The target here is a YbaB/EbfC DNA-binding family protein from Micromonosporaceae, and the binder is a nanobody. The site poses a mixed chemical problem. A strand offers T42, A43 and Q44, with T51 close by; the loop after it brings P46 and the positively charged R48; and a helix presents small alanines, A83, A87 and A90, among charged side chains. A binder has to cover shallow, greasy ground while also answering polar groups and charges.

The structures and the outcomes below were all computed, not measured, so whether any of these designs really binds is unknown.

Target sequence: MWSDEAALDAAARRLDDWEAGFADRAQRARSLAARMRKLTGTAQSPDRSITATVDSSGRLLDLRLDESTRQHSAAQTARQVLATTRAAHADLLRQVTDATRDTLGDDPAGQAVIDAYRPGPGGTGA

Starting nanobody: QVQLVESGGGLVQAGGSLRLSCAASGFTSGIAYMWWYRQAPGKEREWVAAINRDGSFIWYADSVKGRFTISRDNAKNTVYLQMNSLKPEDTAVYYCNVQEARGPGQFIDYWGQGTQVTVSA

Structure prediction before any mutation:
Amino acid sequence: MWSDEAALDAAARRLDDWEAGFADRAQRARSLAARMRKLTGTAQSPDRSITATVDSSGRLLDLRLDESTRQHSAAQTARQVLATTRAAHADLLRQVTDATRDTLGDDPAGQAVIDAYRPGPGGTGA
Amino acid sequence: QVQLVESGGGLVQAGGSLRLSCAASGFTSGIAYMWWYRQAPGKEREWVAAINRDGSFIWYADSVKGRFTISRDNAKNTVYLQMNSLKPEDTAVYYCNVQEARGPGQFIDYWGQGTQVTVSA
């Protein structure tokens, strides 16, 4: 699980120079955090036989395997499940990016939020 | 509206190379995933390769691994398929596909018109 909530909270706390607008920006950041907790990412394998959905913490929420997967080895299916799950995480990142830019624009706090959802080094791990 | 236009197909001898392009337009943000599929006469459409927006996810069908390379140019919103060491079995119409997620486990597909690749023995 990546540190989306901690990164958002840390970014919001670094906005210490905005005396007149501070409460408004803080409320927008908290509204963004609440919105992001409801997001899911979803993806399919290239042959459409596997569908993965992850929650806002990046945990696997749902996994569907069609009967066509029985035409593959277990090892191939396992590799496709992992790859499809990582693709679902990329879809989540896209949605987080869109929501963050809609709410915070190009403010440095927004980029910190987006960066917190990026996969760590070696994220494609196959 | 949304359009996908493939190009780069043609006739080539076995062992030769071709480079396919797929230009996407009408999408408001960057495209998350683009796929190449192919369909040979009398066969079902099969996937060939896929790439996500930043290139961190790249998939190849076993039949083309090591011979084909997918890449993308985000400035042009274009995906390429470099096909090397072509075999007669690679003869097919090649299609570009974009899949848009509409919710958990729900997708809409957009397809191009296809480009013919013919590999002579």

Binder residues are numbered sequentially along the chain shown, not by an antibody scheme. In the starting model, the binder's third CDR (CDR3) did much of the work on the strand: F107 lay against T42, A43, Q44 and T51, G105 made a backbone hydrogen bond to T42, and D109 formed a salt bridge with R48. W35, W47 and W59 covered the loop around P46, and F57 sat on the helix at R86, A87 and A90. Each variant below was compared with the parent sequence, meaning the best design up to that point.

Variant 1: N52Y/F57V/A101I

In the presence of N52Y/F57V/A101I, binding to the target was predicted to be enhanced. In CDR2, N52 had only grazed the target's A90, whereas Y52 packed against it. V57 kept contact with A87 but gave up R86 and A90. In CDR3, A101 had made slight contact with T42 and D91, and I101 packed on T42. A plausible reason is that the added nonpolar surface at 52 and 101 outweighed what was trimmed at 57, though the three were not separated. All three replacements passed into the parent sequence.

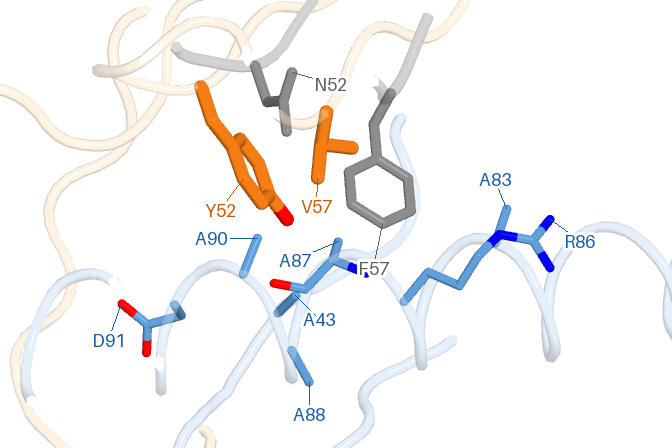
N52Y and F57V in close-up, old side chains gray, new ones orange, and target residues including A87, A90 and D91 blue. The close-ups each come from a single predicted structure, whose polar contacts are dashed; the discussion ignores those that don't recur across predictions.

Variant 2: Y52V/R53S/V57F/F107N

Predicted binding with Y52V/R53S/V57F/F107N worsened greatly. The parent's Y52 packed on the target's A90, V57 on A87, and F107 on T42, A43, Q44 and T51; R53 sat near R94, a like charge. The variant had no reliable modelled placement, so its new contacts cannot be read. N107 would put a polar amide where a nonpolar ring had been, which probably hurt, but the four replacements came together and the blame cannot be divided. The parent sequence stood.

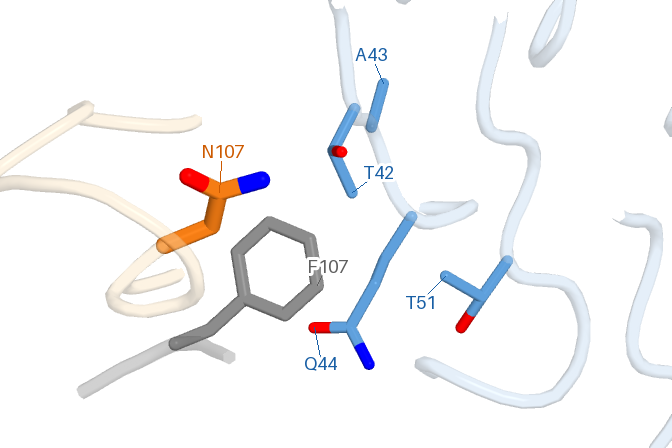
F107N in close-up, with the target's T42, A43, Q44 and T51.

Variant 3: Y52G/G103L/F107L/D109L

For Y52G/G103L/F107L/D109L, the consequence for complex formation with the target was a large predicted loss. Y52 had packed on the target's A90, F107 had covered the strand, and D109 had paired with R48, while G103 only brushed T42. Leucine at 109 cannot carry the negative charge that answered R48, a likely contributor. With no trustworthy pose for the variant, the share of each replacement stayed unknown, and none was kept.

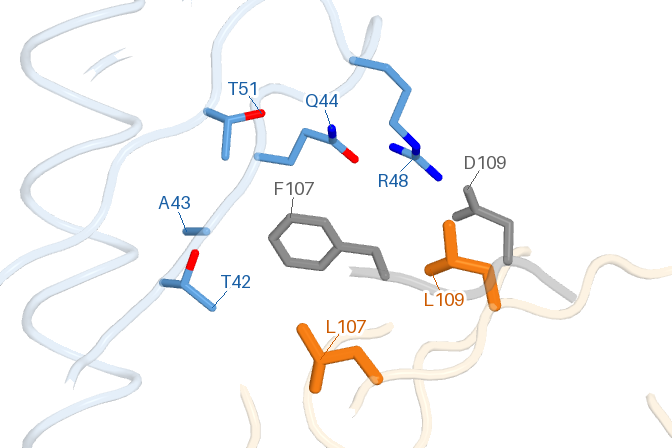
F107L and D109L, laid onto the earlier design's pose, near the target's T42, A43, Q44, R48 and T51.

Variant 4: Y33F/G103D/F107L

In the presence of Y33F/G103D/F107L, binding to the target appeared strongly diminished in the prediction. In CDR1, the parent's Y33 made a hydrogen bond to the backbone of the target's T42, and phenylalanine has no hydroxyl with which to do so. F107 packed along the strand, and G103 lightly touched T42. Losing that hydroxyl may have mattered, but L107 and D103 arrived with it, and the model settled on no dependable arrangement. The parent sequence was retained.

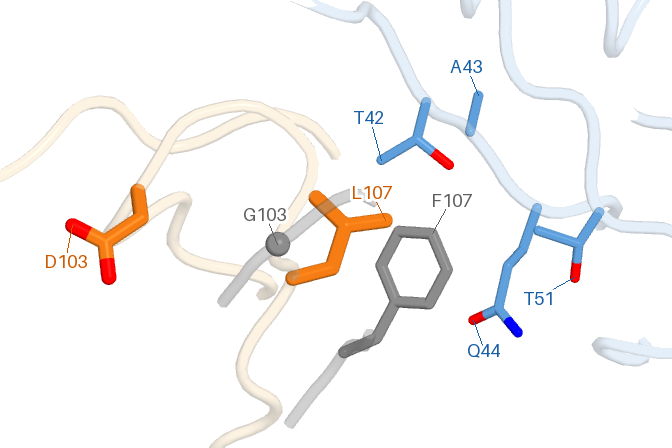
G103D and F107L in close-up, with the target's T42, A43, Q44 and T51.

Variant 5: A32D/S56W/P104T

Predicted binding with A32D/S56W/P104T worsened by a wide margin. The parent's contacts here were modest: A32 in CDR1 had no lasting contact, S56 in CDR2 grazed the target's A90, and P104 in CDR3 lightly met T40, T42 and T53. Nothing in that list explains so large a drop, and the variant's own contacts could not be assigned with confidence. The set was dropped, leaving open which replacement did the harm.

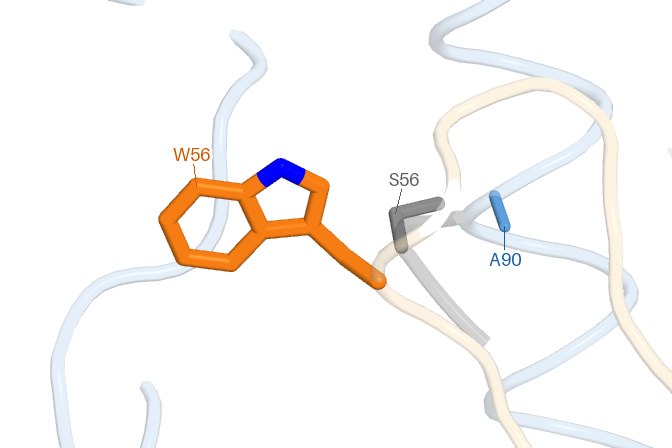
S56W, laid onto the earlier design's pose, beside the target's A90.

Variant 6: R53N/G103S/P104H/F107R

For R53N/G103S/P104H/F107R, the consequence for complex formation with the target was again a large predicted loss. R53N removed a positive charge from the neighborhood of the target's R94, which in isolation might have been expected to help. F107R, however, put a long charged side chain where a ring had packed on T42, A43, Q44 and T51, a probable cost. G103 and P104 had touched the strand only lightly. No firm pose emerged to separate these effects, and the parent sequence was unchanged.

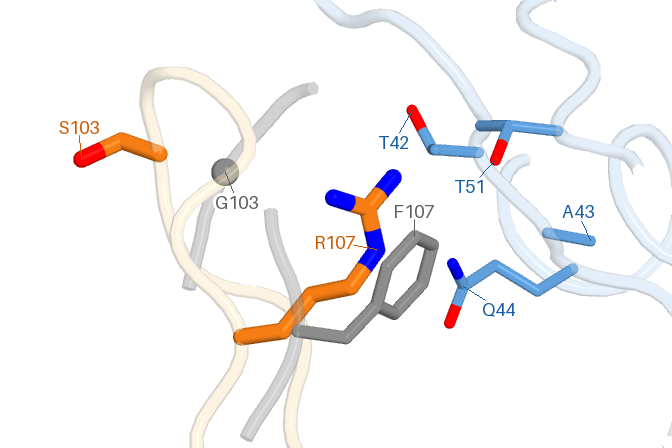
G103S and F107R in close-up, with the target's T42, A43, Q44 and T51.

Variant 7: Y52S/P104S/D109N

In the presence of Y52S/P104S/D109N, binding to the target appeared much diminished in the prediction. Serine at 52 was too small to replace the ring that packed on the target's A90, and asparagine at 109 is neutral, so it could not keep the salt bridge with R48. Either loss could have contributed; P104S, at a lightly touching position, could not be excluded. The variant's placement was too uncertain to show more, and the parent sequence held its place.

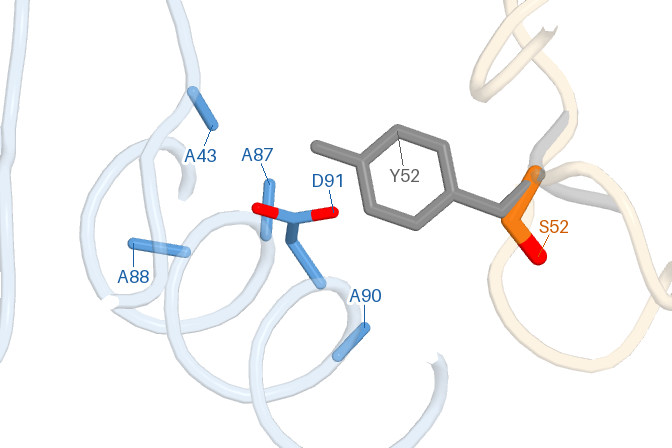
Y52S, laid onto the earlier design's pose, near target residues including A87, A90 and D91.

Variant 8: G30S/I31S/A32Y/M34T

Predicted binding with G30S/I31S/A32Y/M34T improved. None of these CDR1 positions had held a steady contact in the parent. Now S31 made a hydrogen bond to the target's D91, and S30 lightly touched R94 and D98; Y32 and T34 still met nothing lasting. There were costs: Y37 lost its hydrogen bond to the backbone of P46, Y52 left A90, and W59 left A87. Y52 now engaged D91 and R94 instead. Small polar side chains probably suit this charged stretch of helix better than glycine and isoleucine, but the four were tested only as a set. All four were carried forward.

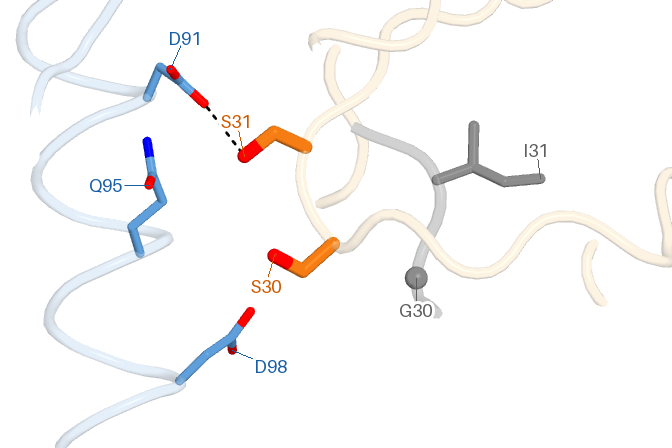
G30S and I31S, with the old binder laid onto the new pose, near the target's D91, Q95 and D98.

Variant 9: Q106R

For Q106R, the consequence for complex formation with the target was no predicted difference. Position 106 lies in CDR3 beside F107, yet neither glutamine nor arginine made a steady contact with the target. With no partner in reach, the added positive charge presumably had little to act on. The parent sequence kept Q106.

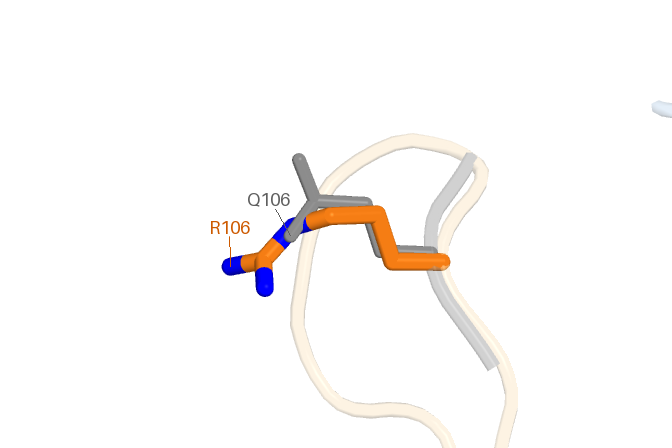
Q106R in close-up, with no target residue close enough to be drawn.

Variant 10: S30V/Y52N/S56A/P104V

In the presence of S30V/Y52N/S56A/P104V, binding to the target appeared severely diminished in the prediction. By this stage Y52 made a hydrogen bond to the target's D91 and packed on D91 and R94, and P104 packed on T40. S30 and S56 made only slight contacts. Asparagine is polar but lacks the broad ring of tyrosine, so lost packing at 52 is a reasonable suspect, not an isolated cause. The variant could not be placed confidently, and its replacements were set aside.

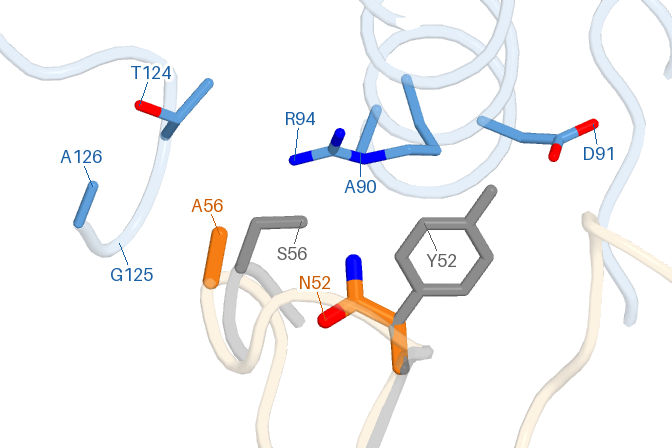
Y52N and S56A, laid onto the earlier design's pose, near target residues including A90, D91 and R94.

Variant 11: R102I

Predicted binding with R102I held. This CDR3 residue made no lasting contact with the target as arginine, and none as isoleucine. Removing a charge and adding a greasy side chain therefore changed nothing visible at the interface, which fits the flat outcome. R102 stayed in the parent sequence.

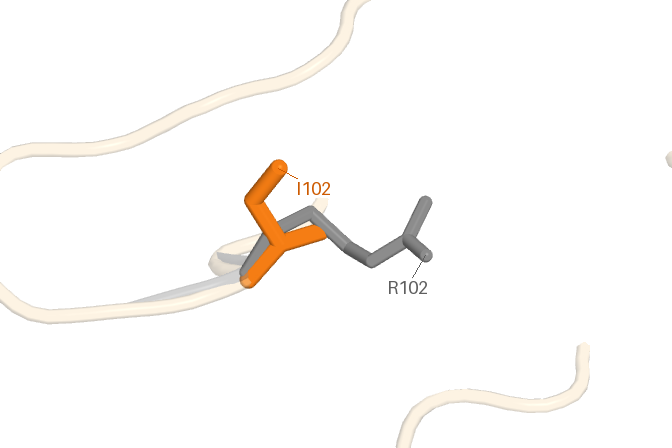
R102I in close-up, with no target residue close enough to be drawn.

Variant 12: Y52N/D54S/F107Y

For Y52N/D54S/F107Y, the consequence for complex formation with the target was a large predicted loss. F107Y was the mildest replacement, keeping the aromatic ring but adding a polar hydroxyl where the parent packed on T42, A43, Q44 and T51. Y52N gave up the ring at D91 and R94, and D54S removed a negative charge that had lightly touched the positive R94. Each might have cost something, but without a reliable pose they could not be ranked. The parent sequence remained.

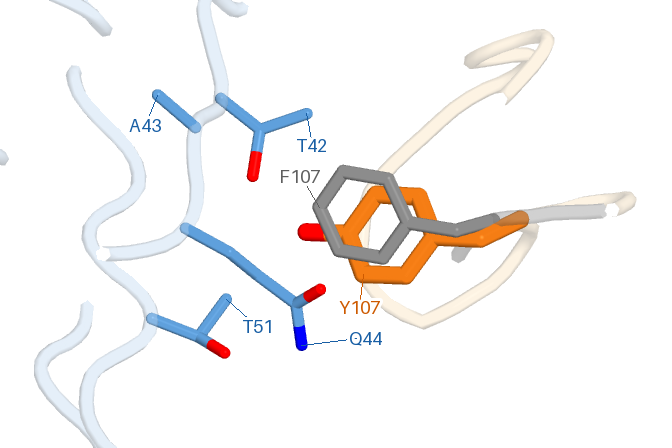
F107Y, laid onto the earlier design's pose, with the target's T42, A43, Q44 and T51.

Variant 13: Y33W

In the presence of Y33W, binding to the target appeared enhanced in the prediction. In the current parent, Y33 in CDR1 only skimmed the target's A43 and A87; W33 packed on A87. Nearby, W59 gained packing on A87 while losing it on A83. The larger aromatic surface probably covered the small alanine more fully. Because this replacement was made alone, the gain can be assigned to it, and W33 joined the parent sequence.

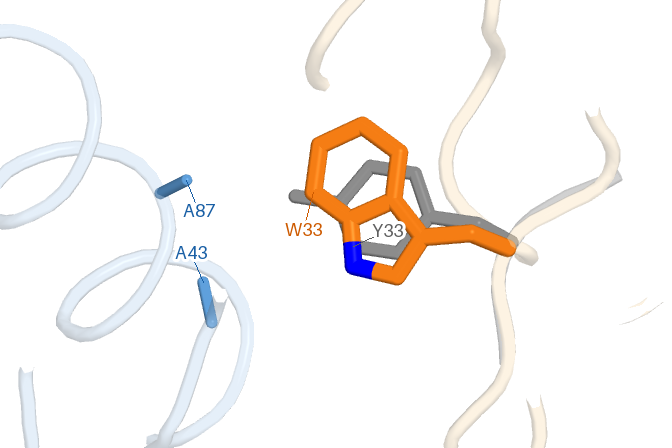
Y33W in close-up, with the target's A43 and A87.

Variant 14: S31A/W33F/G105Q

Predicted binding with S31A/W33F/G105Q worsened greatly. The parent's S31 made hydrogen bonds to the target's D91 and R94, W33 packed on A87, and G105 made a backbone hydrogen bond to T42. Alanine cannot hydrogen-bond through its side chain, so A31 probably forfeited those links. F33 was also smaller than the tryptophan it replaced, and Q105 added bulk beside the strand. The pose was too unsure to apportion the damage, and all three were discarded.

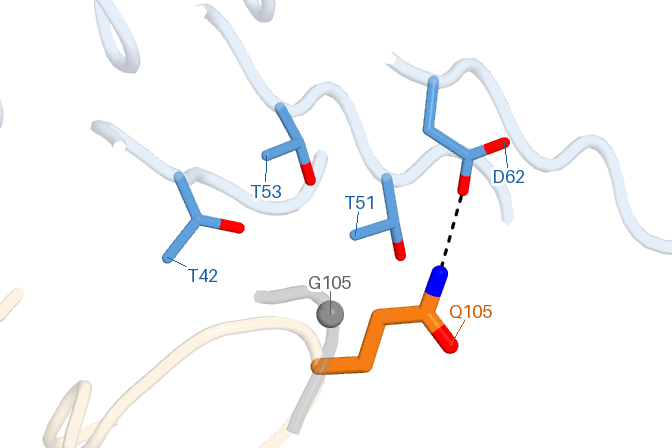
G105Q in close-up, with target residues including T42, T51 and T53.

Variant 15: S31V/N97D/F107I/D109E

For S31V/N97D/F107I/D109E, the consequence for complex formation with the target was a large predicted loss. N97 had a hydrogen bond to the target's R48, and D109 a salt bridge with it. D97 and E109 are both negative, so charge alone does not explain the result. More suspect were V31, which cannot replace serine's hydrogen bonds to D91 and R94, and I107, which has no aromatic ring for the strand. No dependable contacts were available to test that reading, and the parent sequence stood.

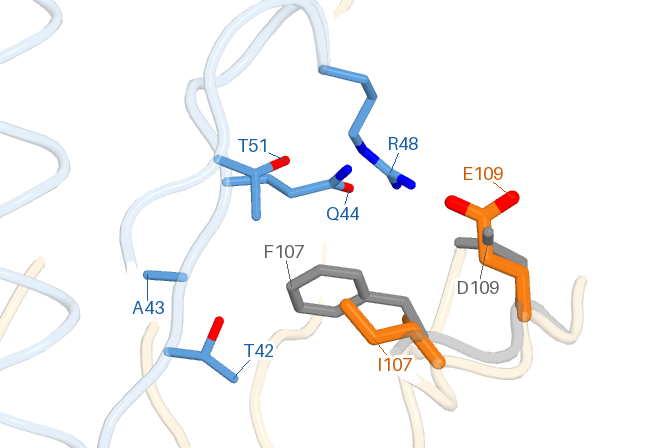
F107I and D109E, laid onto the earlier design's pose, near the target's T42, A43, Q44, R48 and T51.

Variant 16: I108R

In the presence of I108R, binding to the target appeared unaffected in the prediction. Although 108 sits between F107 and D109 in the chain, neither isoleucine nor arginine there made a steady contact with the target. The swap from greasy to charged presumably passed without effect for that reason. I108 was kept.

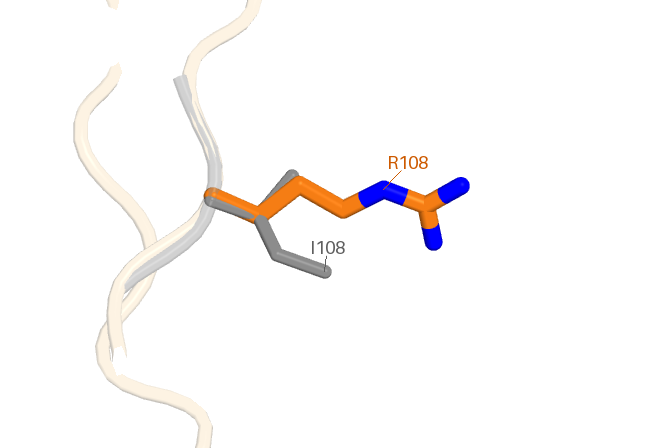
I108R in close-up, with no target residue close enough to be drawn.

Variant 17: Y52N/V57T/I101W

Predicted binding with Y52N/V57T/I101W worsened markedly. The parent's Y52 hydrogen-bonded to and packed on the target's D91 and R94, I101 packed on T42, and V57 lightly touched A87 and A90. Losing the tyrosine ring was again a likely cost, and tryptophan may have been too large for the space I101 filled. With no settled pose, neither idea could be confirmed, and the parent sequence did not change.

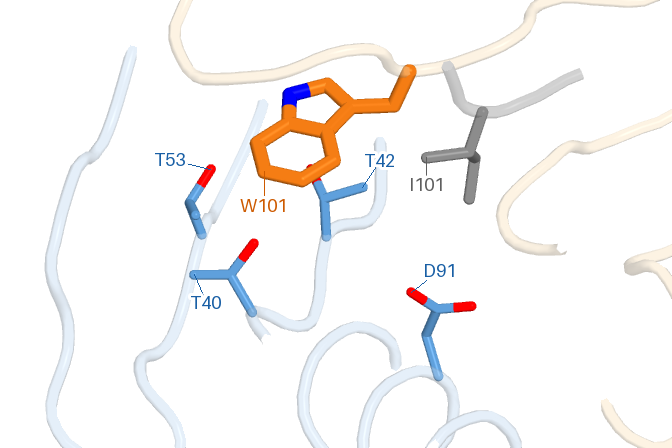
I101W in close-up, with the target's T40, T42, T53 and D91.

Variant 18: S56H/V57T/I101V/P104Q

For S56H/V57T/I101V/P104Q, the consequence for complex formation with the target was a large predicted loss. Here the new contacts could be read. V101 only grazed T42 and D91 where I101 had packed on T42, and Q104 merely touched T40 where P104 had packed. H56 had no lasting contact, and T57 kept a slight one with A90. Elsewhere, S31 and Y52 lost their hydrogen bonds to the target's R94, and D54 no longer packed on it. Valine's smaller side chain probably weakened the fit at 101, but the wider losses cannot be traced to any one replacement. None was adopted.

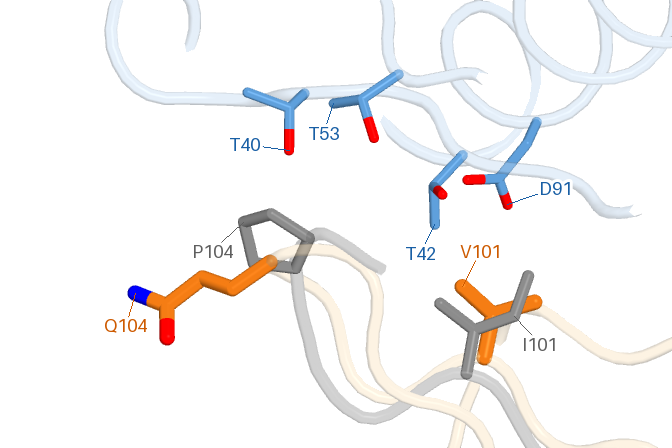
I101V and P104Q in close-up, with the target's T40, T42, T53 and D91.

The strongest design overall

The best predicted design was the parent sequence as it stood after Y33W, combining N52Y/F57V/A101I, G30S/I31S/A32Y/M34T and Y33W. It was predicted to be far better than the starting nanobody, with a confident modelled interface.

Final nanobody: QVQLVESGGGLVQAGGSLRLSCAASGFTSSSYWTWWYRQAPGKEREWVAAIYRDGSVIWYADSVKGRFTISRDNAKNTVYLQMNSLKPEDTAVYYCNVQEIRGPGQFIDYWGQGTQVTVSA

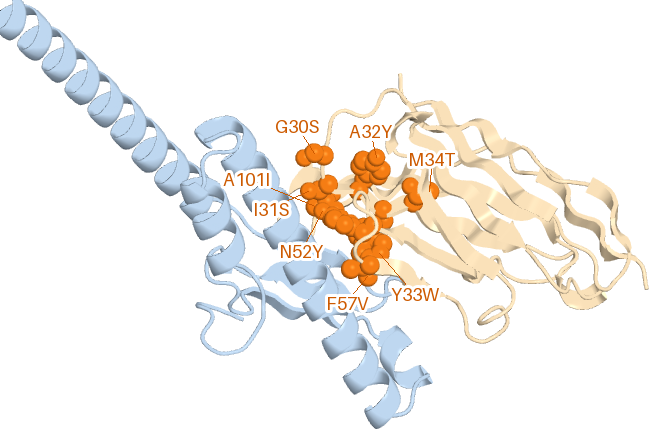
The whole final complex, target pale blue and binder pale orange, with side chains that differ from the start shown as orange spheres.

What this target wants from a binder

On the target's strand, the predictions favor a nonpolar aromatic at binder position 107, where phenylalanine lies over T42, A43, Q44 and T51. Asparagine, arginine, leucine, isoleucine and tyrosine there all belonged to sets that fared far worse, though never alone. Isoleucine at 101, packing on T42, and proline at 104, packing on T40, look worth keeping, as does glycine at 105 with its backbone hydrogen bond to T42; the evidence for each comes from grouped replacements.

At R48, the predictions favor aspartate at 109. Leucine and asparagine lose the charge, and even glutamate, which keeps it, appeared in a losing set. N97 also hydrogen-bonds to R48, and its one replacement, aspartate, came in that same set.

On the helix, the clearest lesson is tryptophan at 33, packing on A87, since it alone was tested by itself and gained. Tyrosine at 52 suits D91 and R94, offering both a ring and hydrogen bonding; valine, glycine, serine and asparagine all featured in losing sets. Serine at 31 answers the same two charged residues, while alanine and valine, which cannot, did so too.

What to avoid, then, is trading these packing or charge-matched side chains for ones that lack the needed ring, polarity or charge, especially several at once. Positions 102, 106 and 108 make no steady contact and tolerated the single replacements tried, so the predictions favor looking there for freedom to change, not for added affinity.